# Design review: a minibinder for the *Cryomyces minteri* AA1-like domain-containing protein

Target sequence: MRLAALASSTLFTLATAAPVLEKRFVEETPWHLTKFFAFTAAPGPDGVSAISFHFCDTNAGIEVETECSRTLPPGSGRSPVDPDTYYPCKNATVRFQFKGCREELQGFFQARRVGPPGLDVVTAFGSANTTLQIVESDAGTKAWSKSIDVPITALIA

Starting binder sequence: EPAFIIDFTGDEPIIKFSRDFKRRLKKLLRRLKKHMGKARFFYRIFREVYDYYRRNGRRFPRLDR

This is the structural model for those sequences.
């Protein structure tokens, strides 16, 4: 579900600009992803598709680092993710969605963070279009980046 | 149903409120304050929302008190 759809779904009776909140909170507080790769194995019995990256949230007293990954059984011959699904990281308060590279897009990435225990009613969404380096071989297609910053695009409580 | 959404995608942040937002925001702030060491980022943001609403709340219709 997109955040814009929630905003337009008539769940809310009022909307107002929030001059007390500065957009720089978003720009100064991105999530940091490192060592990102996504590999789609070529068809064949031995190919293993996978996605992996390190996630870091250094925002104001919240210090969460976790590994996010998914590996398909050998022979799947397809993307390691369904583009419309959120997958949990090792720390399950972090979930990710990856749209992959399609046509003119290099990647579309969204990471979701739910606060620590006792704060599970707060959800942060982040989104970034990514520029990934693409390496194609007989074994498959690898998309990778050394680092990706993902700005927070919405807070829901 | 969420109490509110803060949307940062445009040029300025926009806040959208539900009917029960004041009560739910006060409850949220109490929980965040109790866990300040791990929730300072959220507390600062939601405290600013609450203070903004308190200063201007007489101008907004409220269905729940």
């Amino acid at each position: 579900m997109r955040l814009a759809a929630l905003a337009s779904s008539t769940l809310f009776t009022l909307a107002t600009a929030a001059p007390v909140l500065e957009k720089r909170f978003v720009e100064e507080t991105p999530w940091h992803l490192t060592k990102f790769f996504a590999f789609t194995a070529a068809p064949g019995p031995d190919g293993v598709s996978a996605i992996s990256f390190h996630f870091c949230d250094t925002n104001a007293g919240i210090e969460v680092e976790t590994e996010c990954s998914r590996t398909l059984p050998p022979g799947s011959g397809r993307s390691p993710v369904d583009p419309d699904t959120y997958y949990p990281c090792k720390n399950a308060t972090v979930r990710f969605q990856f749209k992959g590279c399609r046509e003119e897009l290099q990647g579309f990435f969204q990471a979701r963070r739910v606060g620590p225990p006792g704060l599970d009613v707060v959800t942060a969404f982040g989104s970034a279009n990514t520029t990934l380096q693409i390496v194609e071989s007989d074994a498959g297609t690898k998309a990778w980046s050394k680092s990706i910053d993902v700005p927070i695009t919405a807070l829901i409580a | 149903e969420p109490a509110f959404i803060i949307d940062f995608t445009g040029d300025e942040p926009i806040i959208k409120f539900s009917r029960d937002f004041k009560r739910r925001l006060k409850k949220l702030l109490r929980r965040l304050k109790k866990h300040m060491g791990k929730a300072r980022f959220f507390y600062r943001i939601f405290r600013e929302v609450y203070d903004y609403y308190r200063r201007n709340g007489r101008r907004f219709p409220r269905l729940d008190r």

Every structure and every effect described here comes from a computed prediction rather than a measurement.

## Candidate 1: p.Phe4Pro, p.Lys16Gln, p.Tyr52Phe

Once these mutations are introduced, the predicted interaction weakens relative to the starting design, which remains the reference (the best design so far).

In the reference, binder Phe4 on strand 1 makes a backbone hydrogen bond with target Ala157. Binder Lys16 on strand 2 rests against target Phe12 and Ala15, and binder Tyr52 on helix 2 against target Pro19 and Val20. The candidate cannot be placed reliably. Proline lacks a backbone NH and may disrupt strand pairing, but its effect is not isolated.

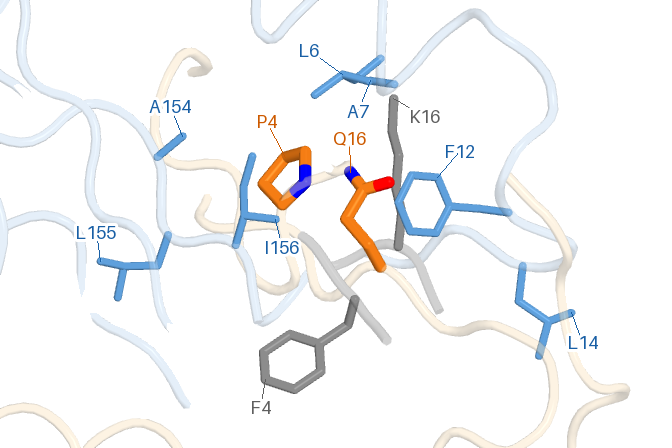
Mutations p.Phe4Pro and p.Lys16Gln are overlaid on the reference pose, with old side chains gray, new ones orange and target residues, including Phe12 and Ile156, blue. Only one of the repeated predictions is pictured each time, with dashes for its possible hydrogen bonds; a bond that most other predictions lack is treated as absent in the text.

## Candidate 2: p.Phe4Trp, p.Ile45Ser

Versus the reference, this pair is predicted to bind worse and is dropped.

No dependable pose emerges. Tryptophan adds bulk beside target Ala157, while serine removes the hydrophobic helix 2 side chain that meets target Leu155. Either could be responsible.

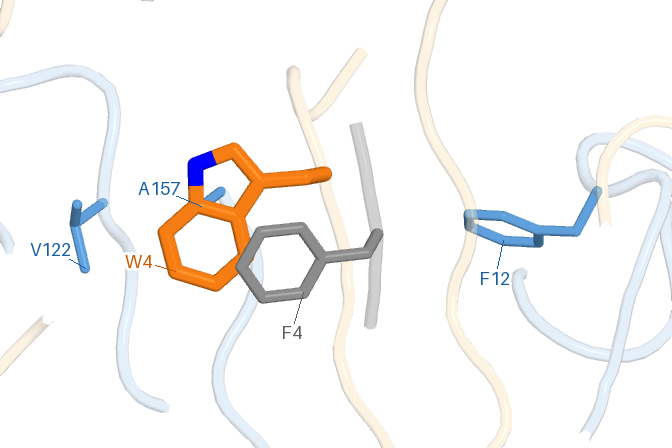
Mutation p.Phe4Trp is overlaid on the reference pose near target Phe12, Val122 and Ala157.

## Candidate 3: p.Phe4Leu, p.Ile6Pro, p.Lys16Met

The expected effect of these mutations is weaker binding, and none is kept.

Binder Ile6 on strand 1 contacts target Leu21 and pairs with the backbone of target Leu155. Proline could break that pairing, although the uncertain pose and two accompanying mutations leave the cause open.

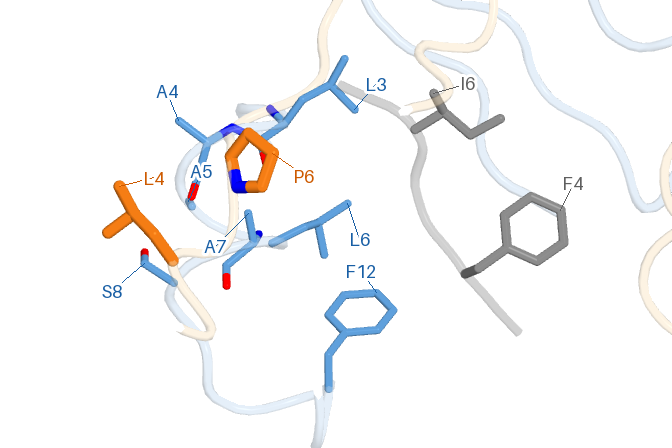
Mutations p.Ile6Pro and p.Phe4Leu are overlaid on the reference pose near target Leu3, Leu6 and Phe12.

## Candidate 4: p.Phe4His, p.Ile15Met, p.Arg19Lys

This candidate shows poorer predicted binding, so the reference stands.

Binder Ile15 on strand 2 pairs with target Thr16 and contacts target Ala18 and Leu21, whereas the binder's loop residue Arg19 only grazes target Thr13. Losing a strand-favoring isoleucine or making position 4 more polar might hurt, but there is no trustworthy pose to check.

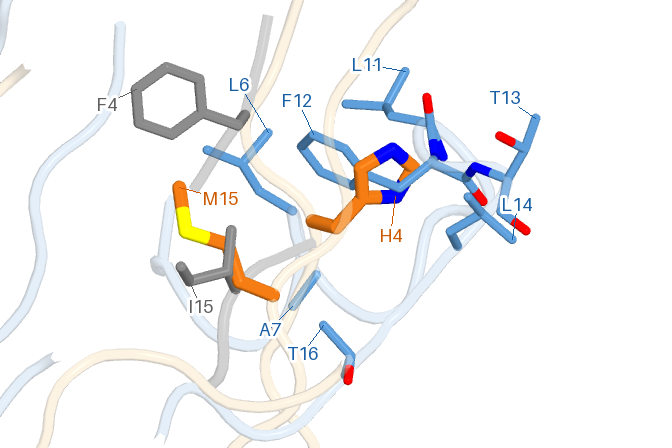
Mutations p.Phe4His and p.Ile15Met are overlaid on the reference pose near target Phe12, Leu14 and Thr16.

## Candidate 5: p.Met36Leu

Under p.Met36Leu, predicted binding is better, and this candidate becomes the reference.

Neither side chain at this helix 1 position keeps a contact with the target. Elsewhere, binder Lys16, Leu28 and Phe41 lose their packing against target Ala15, Val122 and Thr29, respectively. The contacts do not explain the gain; the less flexible leucine may steady the binder's own fold.

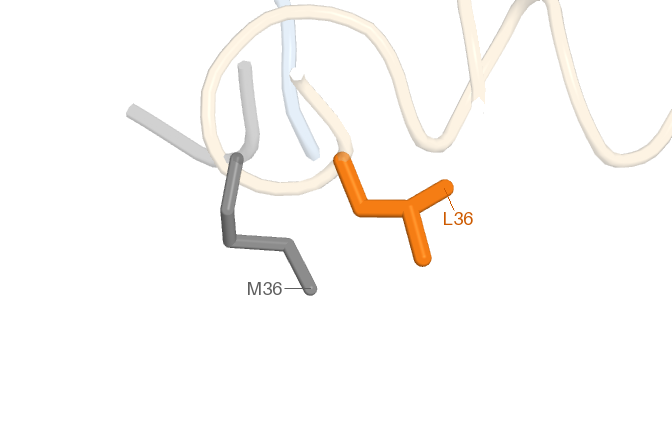
Mutation p.Met36Leu is shown with no target residue close enough to draw.

## Candidate 6: p.Arg59Lys

For this target, p.Arg59Lys is computed to have about no effect, and it is not kept.

The swap preserves a positive charge on helix 2, and neither residue engages the target consistently. Binder Phe41 loses its backbone hydrogen bond with target Ala60, apparently at little cost.

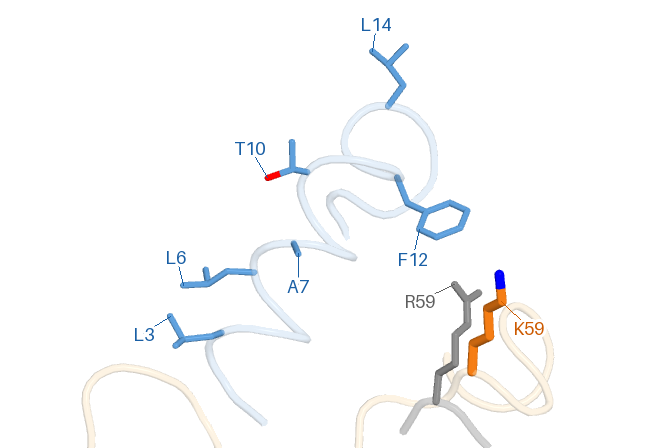
Mutation p.Arg59Lys is shown with target Leu3, Leu6, Phe12 and Leu14.

## Candidate 7: p.Phe42Met

Once p.Phe42Met is introduced, the modelled interaction weakens, so phenylalanine stays.

Binder Phe42 on helix 2 sits against target Ile62 and Val122. Methionine reaches both and adds target Val114, but the pose shifts, parting binder Phe46 from target Leu155 and breaking the bond to target Ala60. A rigid aromatic ring may seat the helix better than a flexible chain, even one with more neighbors.

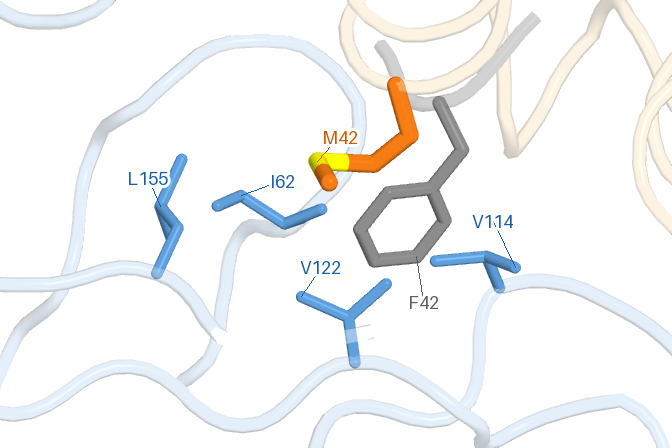
Mutation p.Phe42Met is shown among target Ile62, Val114, Val122 and Leu155.

## Candidate 8: p.Ile6Gln

Versus the reference, p.Ile6Gln is predicted to bind far worse and is discarded.

Binder Ile6 pairs with the backbone of target Leu155, and with glutamine no reliable pose remains. Glutamine could form the same backbone bond, so the side chain appears to matter. Isoleucine's hydrophobic bulk and shape may hold strand 1 in position for pairing.

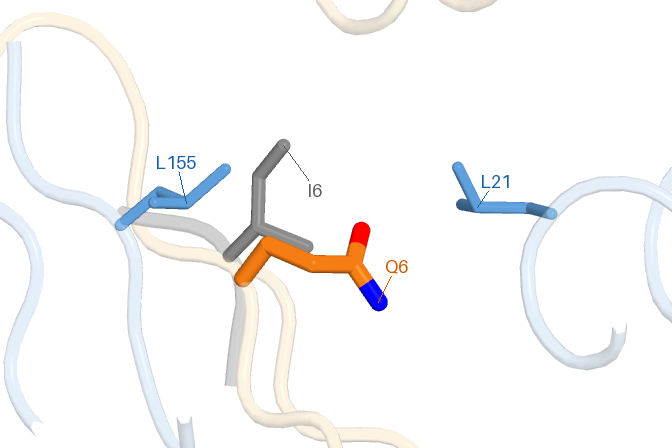
Mutation p.Ile6Gln is overlaid on the reference pose near target Leu21 and Leu155.

## Candidate 9: p.Asp7Glu, p.Asp11Glu, p.Arg58Lys

The expected effect of these charge-preserving mutations is weaker binding, and the reference stands.

On strand 1, binder Asp7 brushes target Thr153, and Glu7 adds only a light touch on target Ala154. Binder positions 11 (loop) and 58 (helix 2) lack lasting target contacts before and after. The pose shifts, but the contacts offer no clear cause.

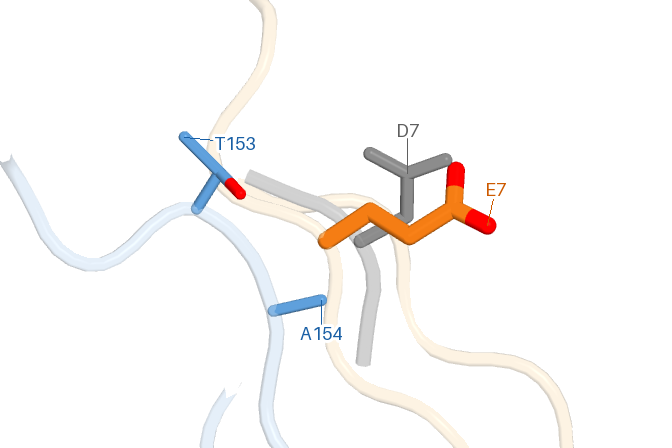
Mutation p.Asp7Glu is shown beside target Thr153 and Ala154.

## Candidate 10: p.Phe4Tyr, p.Thr9Phe, p.Glu48Asp

This candidate shows far poorer predicted binding and is dropped.

Binder Thr9, in the loop after strand 1, rests on target Thr153, while binder Glu48 on helix 2 skims target Val20 and Leu21. Larger residues at positions 4 and 9 might disturb both ends of the strand pairing, and aspartate suits helices less than glutamate. Without a credible pose, these remain conjectures.

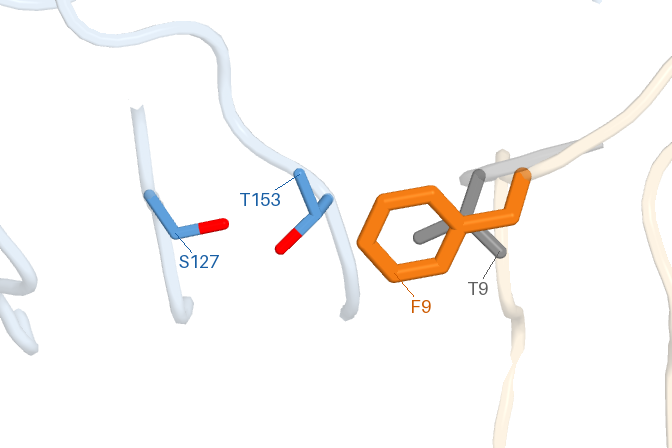
Mutation p.Thr9Phe is overlaid on the reference pose near target Ser127 and Thr153.

## Candidate 11: p.Phe46Glu, p.Glu48His

Under this pair, predicted binding is far worse, and neither mutation is kept.

Binder Phe46 on helix 2 covers target Val122, Leu155 and Ala157. Burying a carboxylate against this nonpolar patch should be costly. That is a plausible cause, though the pose is unresolved and binder His48 may contribute.

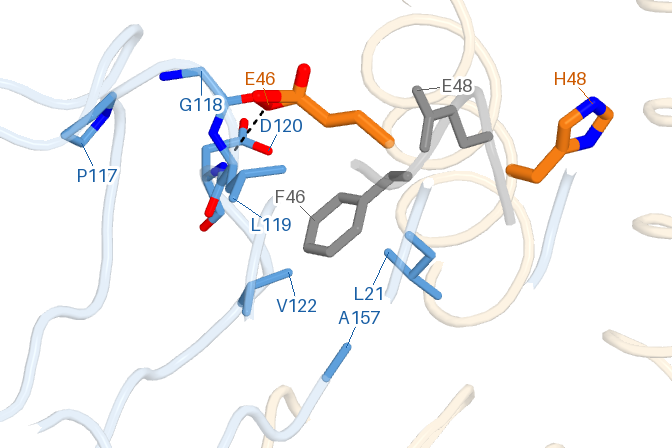
Mutations p.Phe46Glu and p.Glu48His are shown with target Leu21, Leu119, Val122 and Ala157.

## Candidate 12: p.Leu28Met, p.Lys38Tyr

For this target, the pair is computed to be unfavorable, so the reference stands.

On helix 1, binder Met28 settles against target Ala157, which leucine only grazes. The binder's loop residue 38 contacts target Pro116 as either lysine or tyrosine. In the shifted pose, binder Arg31 packs against target Leu119, but binder Phe46 leaves target Leu155 and the bond to target Ala60 breaks. As in candidate 7, disturbed helix 2 packing may outweigh the additions.

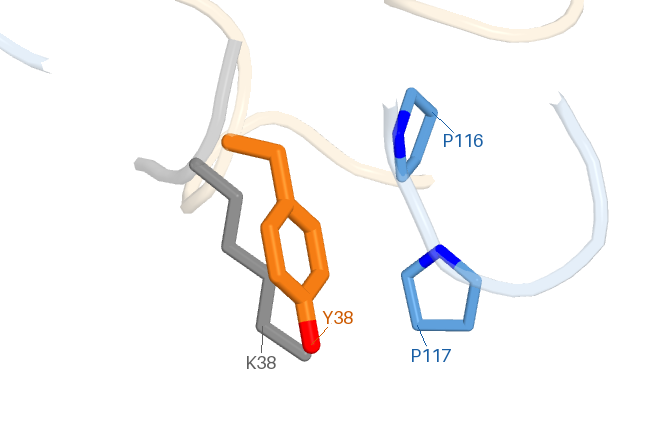
Mutation p.Lys38Tyr is shown near target Pro116 and Pro117, with the old binder overlaid on the new pose.

## Candidate 13: p.Arg31Ile, p.Phe46Leu

Once these mutations are introduced, the predicted interaction weakens, and both are dropped.

On helix 1, binder Ile31 packs against target Pro116 and Leu119, where arginine makes only glancing contact. Binder Leu46, however, merely brushes target Val122, leaving phenylalanine's patch largely uncovered. The pose shifts, bringing binder Ile6 against target Leu155 and taking binder His35 off target Leu119. Lost coverage at position 46 is a plausible but unisolated cause.

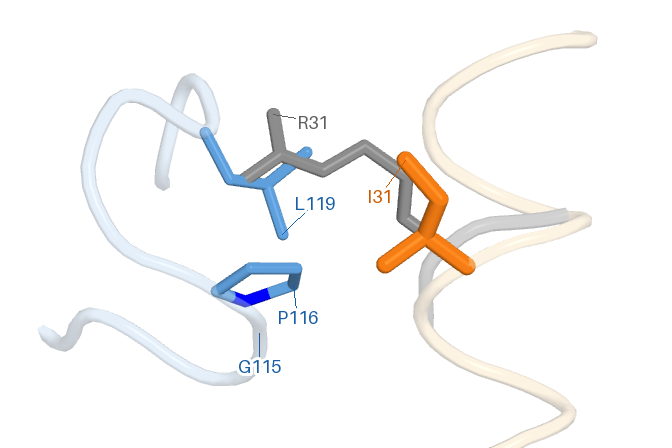
Mutation p.Arg31Ile is shown near target Pro116 and Leu119, with the old binder overlaid on the new pose.

## Candidate 14: p.Thr9Trp, p.His35Asp, p.Glu48Arg

Versus the reference, this candidate is predicted to bind worse and is not kept.

Binder Trp9 adds contact with target Ser127. Binder Arg48 forms a salt bridge with target Glu28, lies against target Phe25 and hydrogen-bonds to its backbone. However, binder Asp35 on helix 1 gives up histidine's contact with target Leu119, and the shifted pose separates binder Pro13 from target Leu21 and binder Phe42 from target Ile62. The new contacts may not repay the lost nonpolar packing.

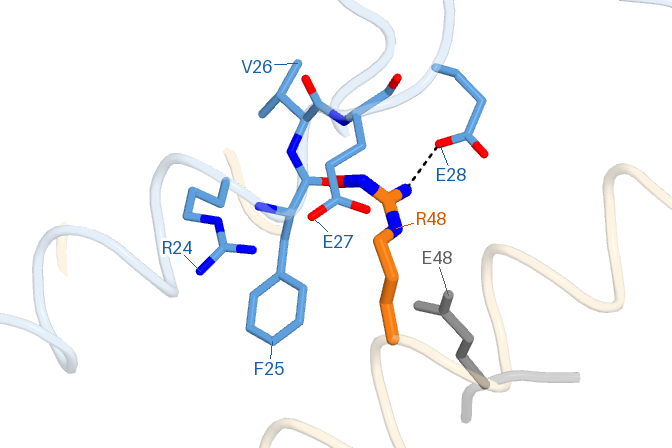
Mutation p.Glu48Arg is shown near target Phe25 and Glu28, with the old binder overlaid on the new pose.

## Candidate 15: p.Phe4Leu, p.Arg19Lys, p.Phe42Tyr

The expected effect of these mutations is stronger binding, and all three enter the reference.

Binder Tyr42 keeps a ring against target Ile62 and Val122 while adding a hydrogen bond to target Arg113. Binder Leu4 loses packing against target Ala157 but retains the backbone bond, and binder Lys19 lightly touches target Thr13. On strand 2, binder Ile15 gains contact with target Ala18, and binder Phe17 pairs with target Thr13.

The tyrosine hydroxyl is an attractive explanation, but credit cannot be divided. Both companion mutations also occur in weaker candidates, so a losing combination does not condemn each member.

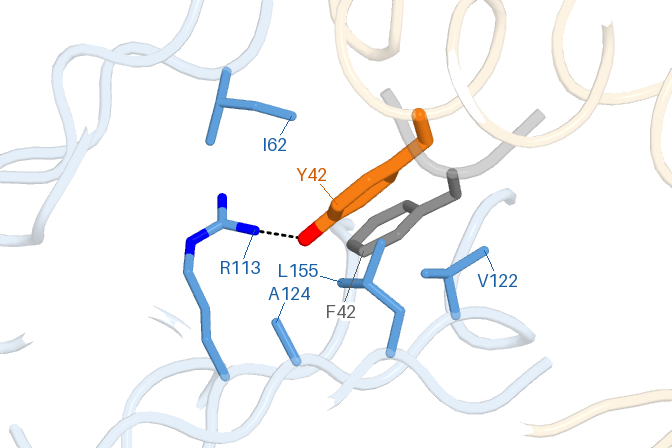
Mutation p.Phe42Tyr is shown among target Ile62, Arg113 and Val122.

## Candidate 16: p.Ile6Val, p.Tyr52Glu

This candidate shows far poorer predicted binding, and the reference stands.

Valine shortens binder Ile6, which contacts target Leu21, while glutamate puts a charge where binder Tyr52 meets target Pro19 and Val20. Both reduce nonpolar surface. With no settled pose, this candidate alone cannot separate their effects.

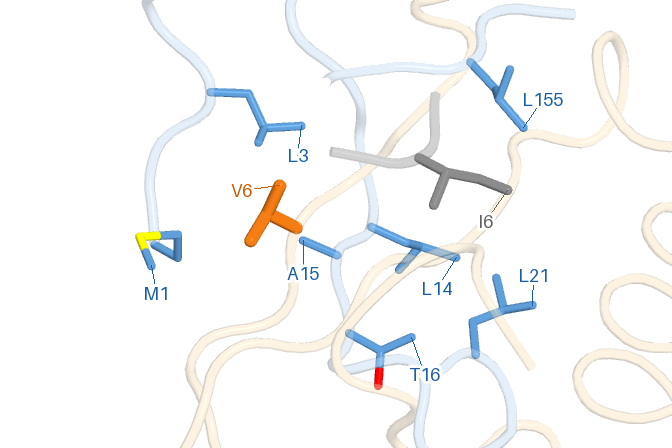
Mutation p.Ile6Val is overlaid on the reference pose near target Leu14, Leu21 and Leu155.

## Candidate 17: p.Asp7Ser, p.Ile15Val, p.Lys19Tyr

Under these mutations, predicted binding is worse, and none is kept.

Binder Ser7 loses aspartate's contact with target Leu3, binder Val15 loses isoleucine's hold on target Thr16 and Ala18, and binder Tyr19 finds no lasting partner. As the pose shifts, binder Arg31 gains a salt bridge with target Asp120, but binder Ile6 leaves target Leu21, and binder Pro2 and Ile5 leave target Phe12. Loosening along both strands may explain the decline.

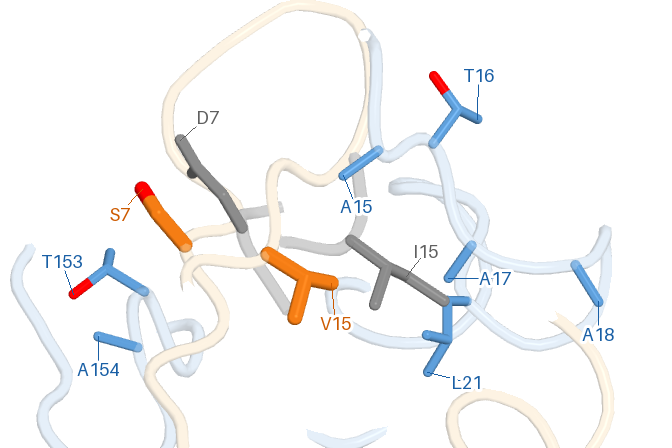
Mutations p.Ile15Val and p.Asp7Ser are shown with target Ala15, Thr16, Ala18 and Thr153.

## Candidate 18: p.Tyr52Glu

For this target, p.Tyr52Glu alone is computed to be roughly neutral, leaving the reference unchanged.

Binder Glu52 contacts target Ala18 in place of Pro19 and Val20, while binder Ile6 and Ile15 lose packing against target Leu21 and Ala18, respectively. The tyrosine ring seems dispensable. This implicates p.Ile6Val, alone or in combination, in candidate 16's large loss, though contact with target Leu21 is unlikely to be the whole reason.

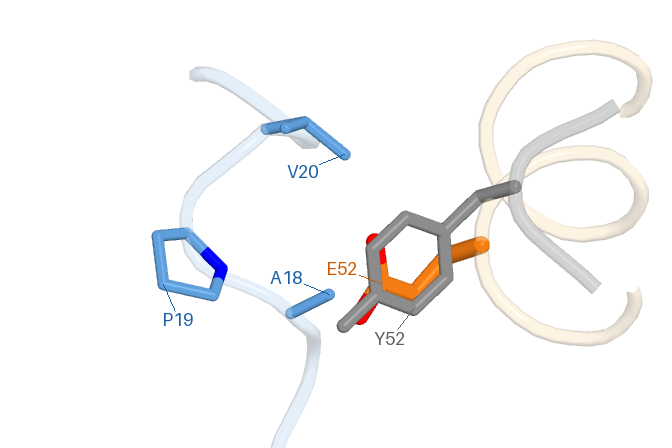
Mutation p.Tyr52Glu is shown beside target Ala18, Pro19 and Val20.

## Candidate 19: p.Arg40Ser, p.Tyr52Glu

Once this pair is introduced, the predicted interaction strengthens, and both mutations enter the reference.

In the loop before helix 2, binder Arg40 rests on target Ala60, whereas serine only skims target Ala60 and Gly61. Binder Glu52 has no persistent partner. The pose shifts, bringing binder Phe8 against target Leu21 and releasing contacts with target Phe12 and Ala18.

Because p.Tyr52Glu alone is about neutral, the gain points to p.Arg40Ser, at least alongside glutamate. A smaller loop residue may let the binder seat more comfortably.

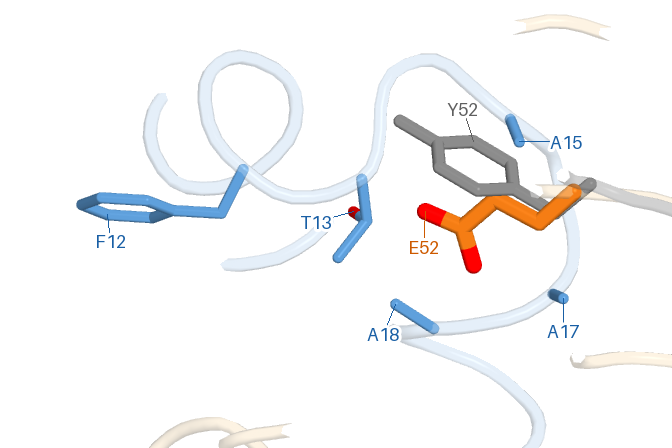
Mutation p.Tyr52Glu is shown near target Phe12, Ala15 and Ala18, with the old binder overlaid on the new pose.

## The resulting design

Candidate 19 is the best overall, carrying p.Phe4Leu, p.Arg19Lys, p.Met36Leu, p.Arg40Ser, p.Phe42Tyr and p.Tyr52Glu. It is predicted to bind far better than the starting design, with a confidently modelled interface.

Final binder sequence: EPALIIDFTGDEPIIKFSKDFKRRLKKLLRRLKKHLGKASFYYRIFREVYDEYRRNGRRFPRLDR

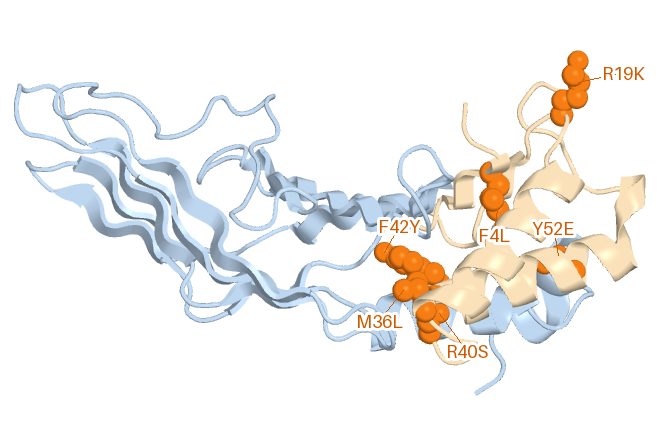
The final complex shows the target in pale blue, the binder in pale orange and side chains that differ from the start as orange spheres.

## What this target wants from a binder

The predictions favor a strand paired with the target's Thr153–Ala157 strand. Binder Ala3 and Leu4 make backbone bonds with target Ala157, binder Ile6 with target Leu155, and binder Phe8 with target Thr153. Position 4 accepts leucine, while position 6 fares best as isoleucine. The ring of binder Phe8 bridges that strand and the target's helical Leu21 and Val26.

They also favor a large hydrophobic face on helix 2. Binder Phe41 meets target Phe25, Thr29, Asn59 and Ile152, and binder Ile45 meets target Phe25 and Leu155. Aromatic rings suit binder position 42, against target Ile62 and Val122, and position 46, against target Val122, Leu155 and Ala157. Leucine at binder position 36 and serine at 40 appear to help indirectly. The bond to target Arg113 and the contacts of binder strand 2 and position 52 are not among the final interface's steady contacts.

The predictions argue against glutamine at binder position 6 and methionine at 42. With less certainty, because other mutations accompany them, they disfavor proline in strand 1, valine at 6, serine at 45, and a smaller or charged residue at 46. Extra contacts, even salt bridges, bring no predicted gain in the candidates that disturb the central hydrophobic packing.